# Substitutions in a nanobody against a bacterial putative endonuclease

The target is a putative endonuclease from bacteria, or possibly one domain of it.

Target sequence: MFTVYVLHCPSYNKIYIGFTSDLESRLKSHNIFASKGWTIKFRPWVLIYTEEYTSKAEAMKREKNFKGAKGRAEIWNMIKLRKDN

Starting nanobody, numbered sequentially along the chain: QVQLVESGGGLVQAGGSLRLSCAASGRTGSALNIGWFRQAQGKEREFVATILLISSTTYYTNSVKGRFTISRDDATNTVYLQMNSLKPEDTAIYYCAASRHFSLFRRQRARNYDYWGQGTQVTVSS

Backbone model:
Amino acid sequence: MFTVYVLHCPSYNKIYIGFTSDLESRLKSHNIFASKGWTIKFRPWVLIYTEEYTSKAEAMKREKNFKGAKGRAEIWNMIKLRKDN
Amino acid sequence: QVQLVESGGGLVQAGGSLRLSCAASGRTGSALNIGWFRQAQGKEREFVATILLISSTTYYTNSVKGRFTISRDDATNTVYLQMNSLKPEDTAIYYCAASRHFSLFRRQRARNYDYWGQGTQVTVSS
């Protein structure tokens, strides 16, 4: 199982888009255990969206789609409107 | 697949308390979102509370805030709904529901939950 996920940092109004085969471990790394990387600068992170896939290739394709201009706009629209879709 | 079994329903007088349990089995995983919905006779199924298992973050509908508490037992894959200060308006069939898909802003929508229990009756008499 592969999970495409979106994090939001309310304090700095940042988003992070990723995919992983172990979401629990990855979230703990972002919020707690990692000592390096961009995401530690904007803790705490709130998980706002997930999608699960059985195929790694489909998860990677979805993550790339989310990271594009249209995908990021969709994510920001979810955050702004809070009642869509 | 995920299977959900509710228990703990019953008859209680107004002001009383009940604790509902939702035992989850199968491929429960860390991304599972478990919630409670209720359906009173003649009404649509409505959101009560949810817990996102990966972070233990909880969400409640306004009418139950301060009275109901959703929690989990990590060891047993069981989610609880502690219902205090019960009112006749809380009378309903309570359903446990789960989803591997999570959206923070659409967590109140029953259609976003893929797995459902069979329900447990809660009756609050005046």

All structures and all effects of sequence changes described here were computed, not measured.

## Step 1: F102N

F102, in the nanobody's CDR3, lay against target I48 and hydrogen-bonded to target T50, backbone to backbone. When the F102N variant was examined, predicted binding showed a loss relative to the parent, here the starting design. The complex could no longer be modelled reliably. Asparagine has the same backbone groups, so the likelier cause was the loss of a large nonpolar ring beside I48.

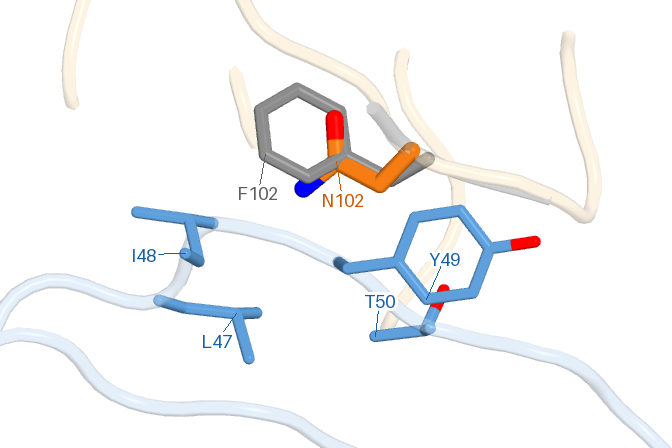
F102N laid onto the parent's pose near target I48, Y49 and T50, with the old side chain gray, the new one orange and target residues blue. In every panel, a dashed line is a polar contact in that particular model; a bond that most other predictions lack is treated as absent in the text.

## Step 2: S103L and R109L

In CDR3, S103 rested against target Y49, while R109 had no lasting contact with the target. Swapping in both leucines left the nanobody a weaker predicted binder. Its placement became uncertain, and neither substitution could be blamed individually.

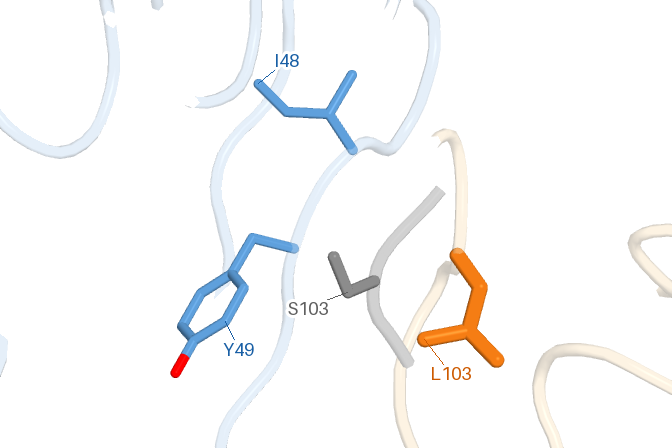
S103L beside target I48 and Y49.

## Step 3: I54A

I54, in CDR2, touched L23, E24 and L27 on a target helix. The I54A variant was predicted to bind more strongly than the parent, and became the new parent. Of those helix contacts, alanine kept only L23, while nanobody F102 gained side-on contact with target T50. A branched side chain may have crowded the helix, so that trimming it let the nanobody settle better.

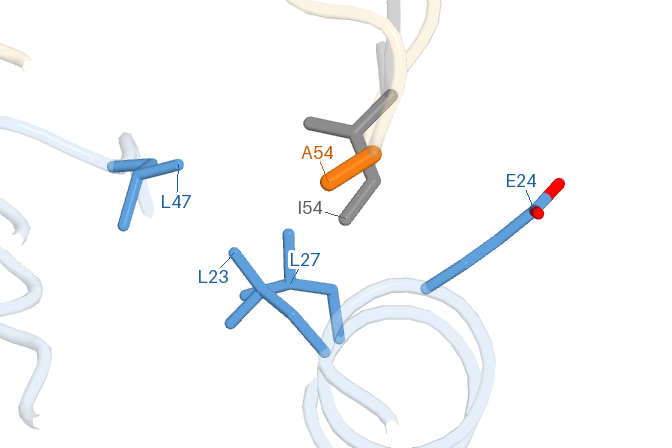
I54A with target L23, E24, L27 and L47.

## Step 4: L104V

L104, in CDR3, met target I48 through both its side chain and a hydrogen bond between the backbones. With L104V in place, predicted binding fell. Valine preserved both interactions, but nanobody F102 lost its packing with target T50, and F105 its contact with target I48. The shorter side chain, branched next to the backbone, probably filled this site less well.

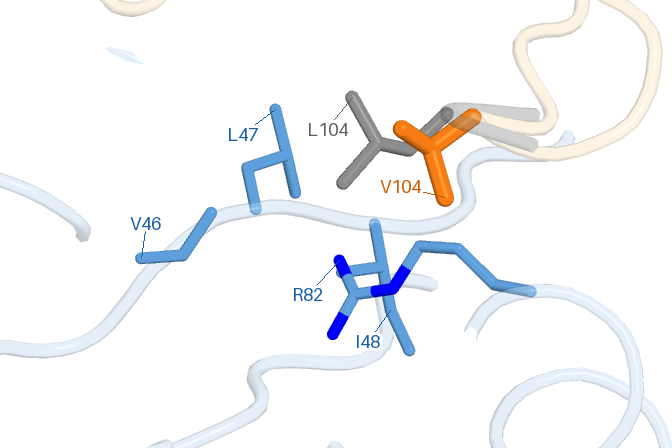
L104V among target V46, L47, I48 and R82.

## Step 5: R100M

R100, in CDR3, lay along target E52 and formed a salt bridge with it. As a result of R100M, predicted affinity decreased, and no dependable arrangement of the complex emerged. Methionine is long and flexible like arginine but uncharged, which suggested that the positive charge mattered opposite the glutamate.

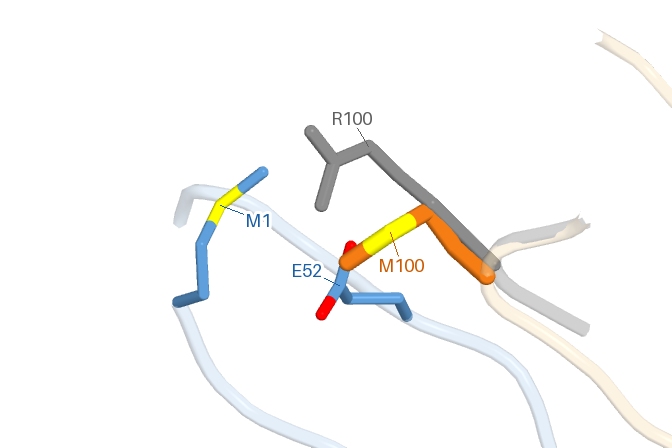
R100M laid onto the parent's pose near target M1 and E52.

## Step 6: F105L

F105, in CDR3, contacted target I48, M78, I79 and R82. For the F105L variant, computed binding was about level with the parent's, and the substitution was not kept.

Leucine touched target M78 and L81 instead. Elsewhere, nanobody L104 reached target M78, and S55 and Y59 engaged target L47, while F102 lost its packing with T50. These changes apparently balanced out, suggesting that this largely nonpolar patch did not require an aromatic ring.

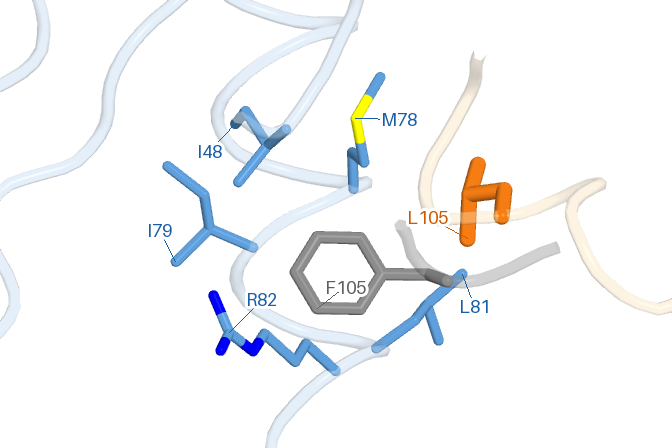
F105L with target I48, M78, I79, L81 and R82.

## Step 7: L104V and R109W

The parent's L104 still sat against target I48, and its R109 made no consistent target contact. Introducing valine and tryptophan together gave a weaker predicted binder. V104 kept its hold on I48 and also touched target R82, but W109 found no stable partner, and F102 again lost its packing with target T50. Tryptophan evidently did not make up for the valine, already unfavorable alone.

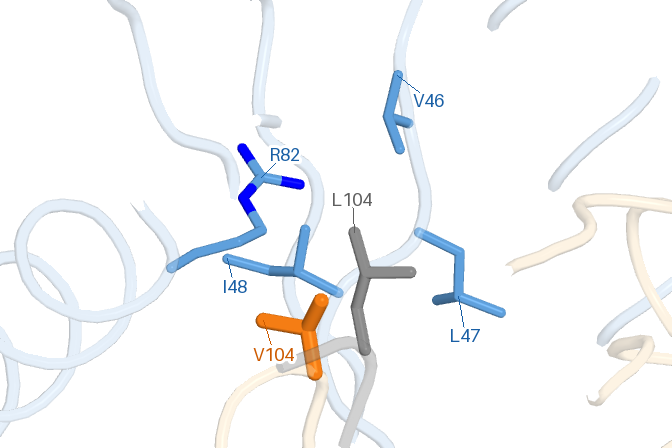
L104V near target V46, L47, I48 and R82.

## Step 8: R27I, S30W and S103Y

In CDR1, R27 grazed target M1, and S30 brushed target D22, L23 and E24. In CDR3, S103 touched target Y49. The triple variant's modelled binding was far weaker than the parent's, and its position on the target was unresolved. Replacing both serines with bulky aromatics may have caused crowding, but the substitutions could not be judged separately.

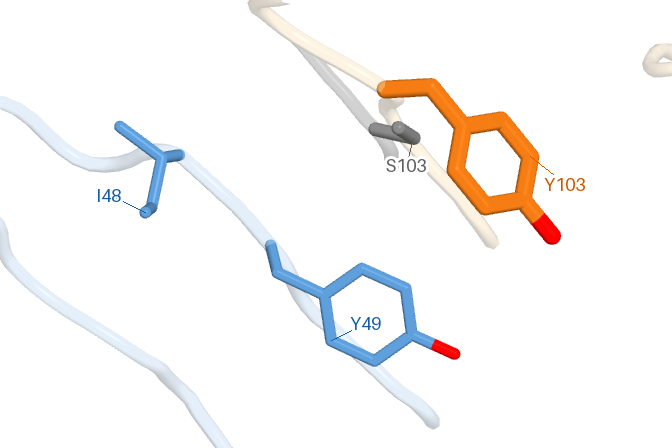
S103Y laid onto the parent's pose beside target I48 and Y49.

## Step 9: T57Q

T57, in CDR2, had no steady partner on the target. With T57Q in place, predicted binding rose, and this variant became the parent.

Glutamine lay against target V46 and L47 and hydrogen-bonded to the L47 backbone. Its extra length probably bridged a gap that threonine could not, bringing an amide to a target strand. F102 lost its packing with target T50 here too, so that contact alone was a poor guide to outcome.

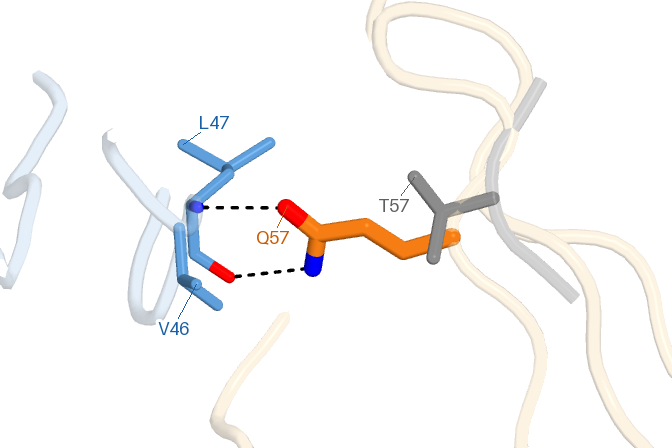
T57Q with target V46 and L47.

## Step 10: R100I

Nanobody R100 still formed its salt bridge with target E52. Predicted affinity decreased as a result of R100I. Isoleucine stayed in contact with E52 but could not pair with its charge. As with methionine, nonpolar bulk seemed a poor replacement for an electrostatic partner.

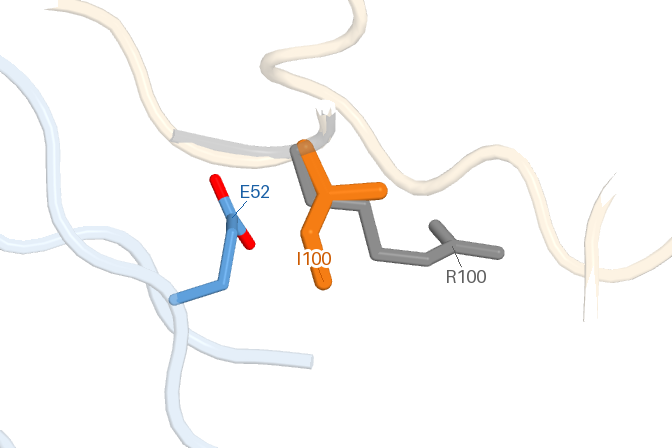
R100I beside target E52.

## Step 11: Q57L and L104Q

Nanobody Q57 touched target V46 and L47 and hydrogen-bonded to the latter, while L104 engaged target I48. Exchanging the two residue types brought a large loss in predicted binding, with no trustworthy model of the complex. Leucine lacks the hydrogen-bonding amide at 57, and glutamine put a polar group beside hydrophobic I48. Either mismatch, or both, could have been responsible.

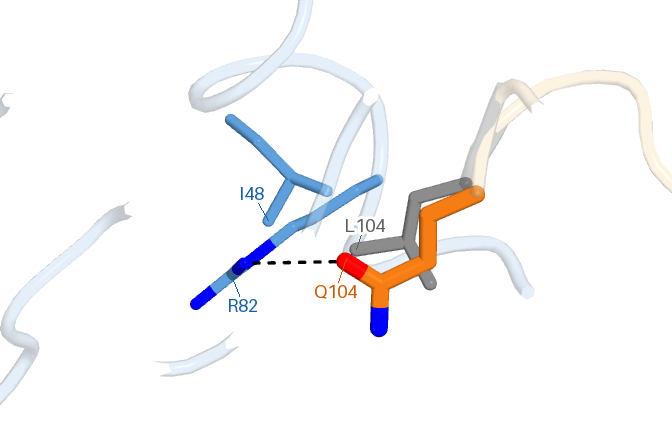
L104Q near target I48 and R82.

## Step 12: S30N, F105L and R107Y

In this parent, S30 only skimmed target D22, L23 and E24, F105 only skimmed target L81 and N85, and R107 in CDR3 had no regular contact. Swapping in all three substitutions made the nanobody a far stronger predicted binder, and all were carried forward.

N30 hydrogen-bonded to target T3 and the backbones of S21 and L23, and lay against D22 and L23. L105 nestled against target M78, L81 and R82, Y107 hydrogen-bonded to the backbone of target K83, and L104 gained contact with M78. Loose contacts thus firmed up in both CDR1 and CDR3, a plausible source of the gain. No single substitution could take the credit, and F105L alone had been neutral in an earlier parent.

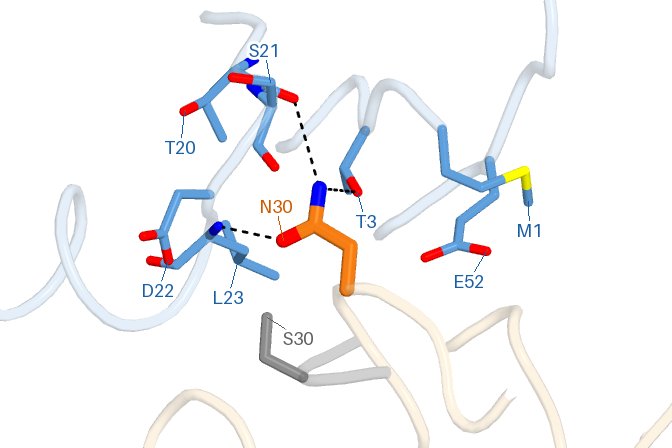
S30N with target T3, S21, D22 and L23.

## Step 13: A31L, S103N and L104I

A31, in CDR1, touched target E52. S103 touched target Y49, and L104 contacted target I48, M78 and R82. This variant's computed binding was weaker than the parent's.

N103 and I104 retained their predecessors' contacts, but L31 had no steady partner and the nanobody shifted. Its L32 reached target T50, while N30 lost its interactions with target S21 and D22 and its packing with L23. Loosening of CDR1 may explain the decline, although the responsible substitution was not isolated.

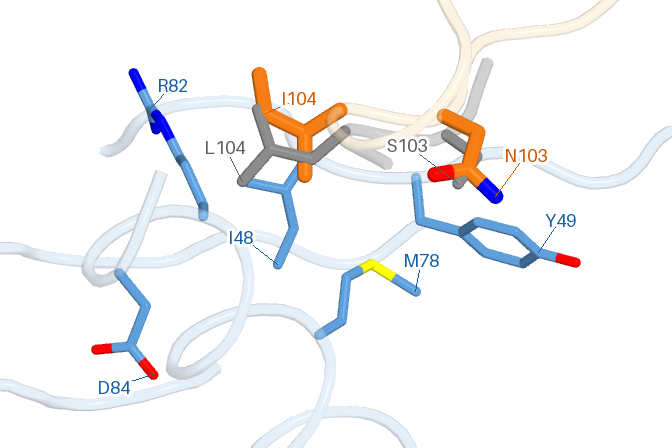
L104I and S103N with target I48, Y49, M78 and R82.

## Step 14: A54N, R100D and H101V

Nanobody A54 sat against target L23 and E24, R100 paired with target E52, and H101 in CDR3 lightly touched target T50 and E51. With these three substitutions in place, predicted binding fell sharply, and the nanobody could not be placed with confidence. Aspartate would be expected to repel E52, and asparagine added bulk where trimming had helped, but their shares and valine's remained unknown.

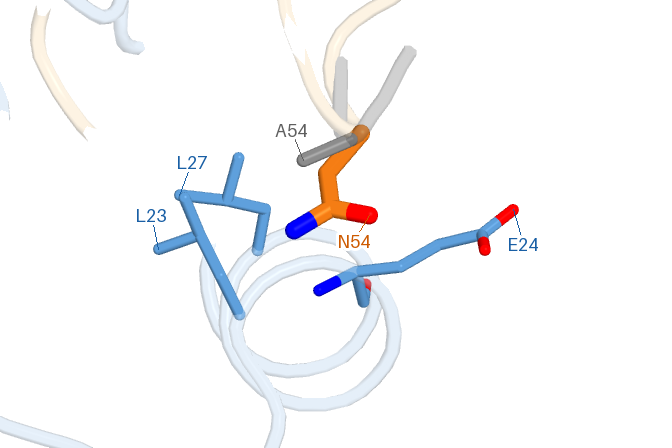
A54N laid onto the parent's pose near target L23, E24 and L27.

## Step 15: H101S and S103H

Nanobody H101 had only marginal contact with target T50 and E51, and S103 leaned on target Y49. As a result of H101S and S103H, predicted affinity increased, and the pair joined the parent.

S101 just grazed T50, whereas H103 touched both Y49 and target M78. A31 lost its contact with target E52. The histidine ring may have helped by spanning a target strand and helix, but it was never tested without H101S. Leucine, tyrosine and asparagine at 103 had also appeared only in combinations, leaving this position's preference uncertain.

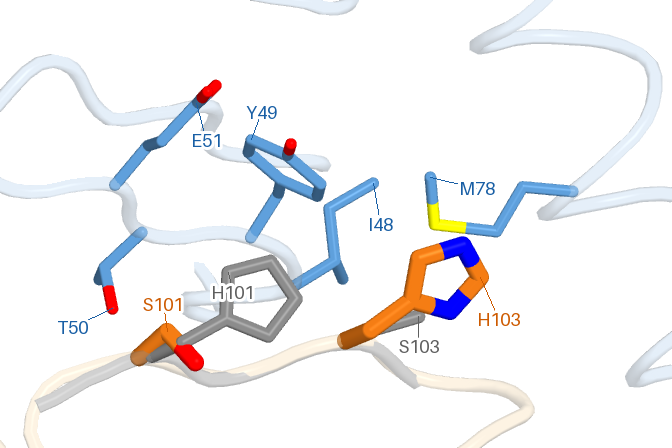
S103H and H101S with target Y49, T50, E51 and M78.

## Step 16: A54K

Nanobody A54 lay against target L23 and E24. For the A54K variant, the prediction was a large loss in binding relative to the parent.

Lysine touched the same residues but formed no salt bridge with E24, and the nanobody moved. N30 lost its hydrogen bond to target L23, S55 its contact with target L47, and R100 its contact with target E52. As with isoleucine, there seemed to be too little room for the larger side chain.

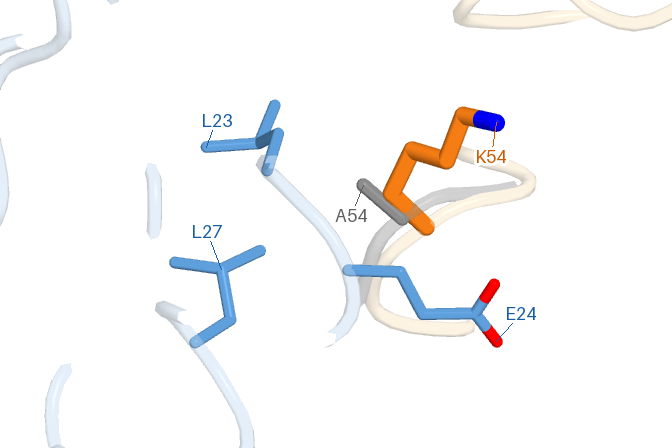
A54K with target L23, E24 and L27.

## Step 17: N30R

Nanobody N30 now hydrogen-bonded to target D22 and the L23 backbone, and touched E24. Swapping in arginine left an about equally good predicted binder, so the parent was retained. R30 gave up the hydrogen bonds but stayed against E24 and formed a salt bridge with it. One kind of polar interaction apparently compensated for the other.

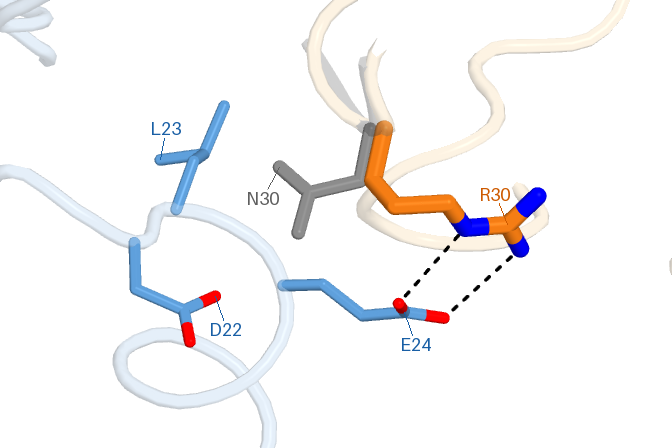
N30R with target D22, L23 and E24.

## What the predictions favor against this target

The best design came from step 15 and carried S30N, I54A, T57Q, H101S, S103H, F105L and R107Y. Its interface was modelled with confidence, and it was predicted to bind far better than the starting nanobody.

Final sequence: QVQLVESGGGLVQAGGSLRLSCAASGRTGNALNIGWFRQAQGKEREFVATILLASSQTYYTNSVKGRFTISRDDATNTVYLQMNSLKPEDTAIYYCAASRSFHLLRYQRARNYDYWGQGTQVTVSS

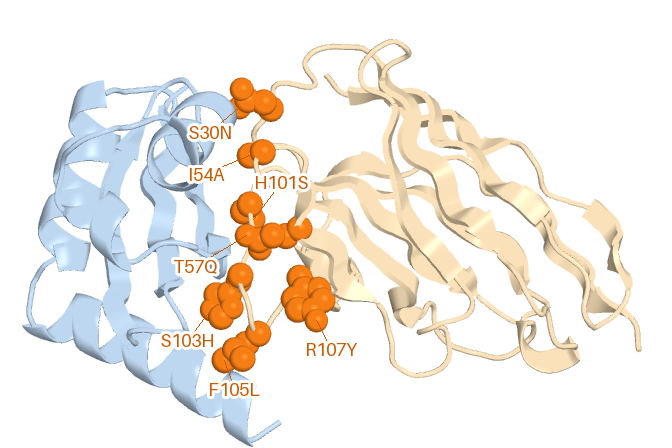
The final complex, with the target pale blue, the nanobody pale orange and side chains that differ from the start as orange spheres.

At the center of the interface, the predictions favored a CDR3 that paired its backbone with target I48 and T50 and covered nearby nonpolar surface. Phenylalanine suited nanobody position 102 and leucine suited 104. Leucine also served at 105, against target M78, L81 and R82, and histidine at 103 worked alongside serine at 101. Arginine was preferred at 100, facing target E52, although the final model showed contact without a clear salt bridge.

In CDR2, the predictions favored a small residue at 54, against target L23 and E24, and glutamine at 57 to reach the backbone of target L47, which nanobody L52 and S55 also touched. In CDR1, position 30 accepted asparagine or arginine as a polar partner for the target's D22 to E24 stretch. The changes to avoid, by these predictions, were added bulk at 54, removal of the positive charge at 100, a small polar residue at 102, and valine at 104.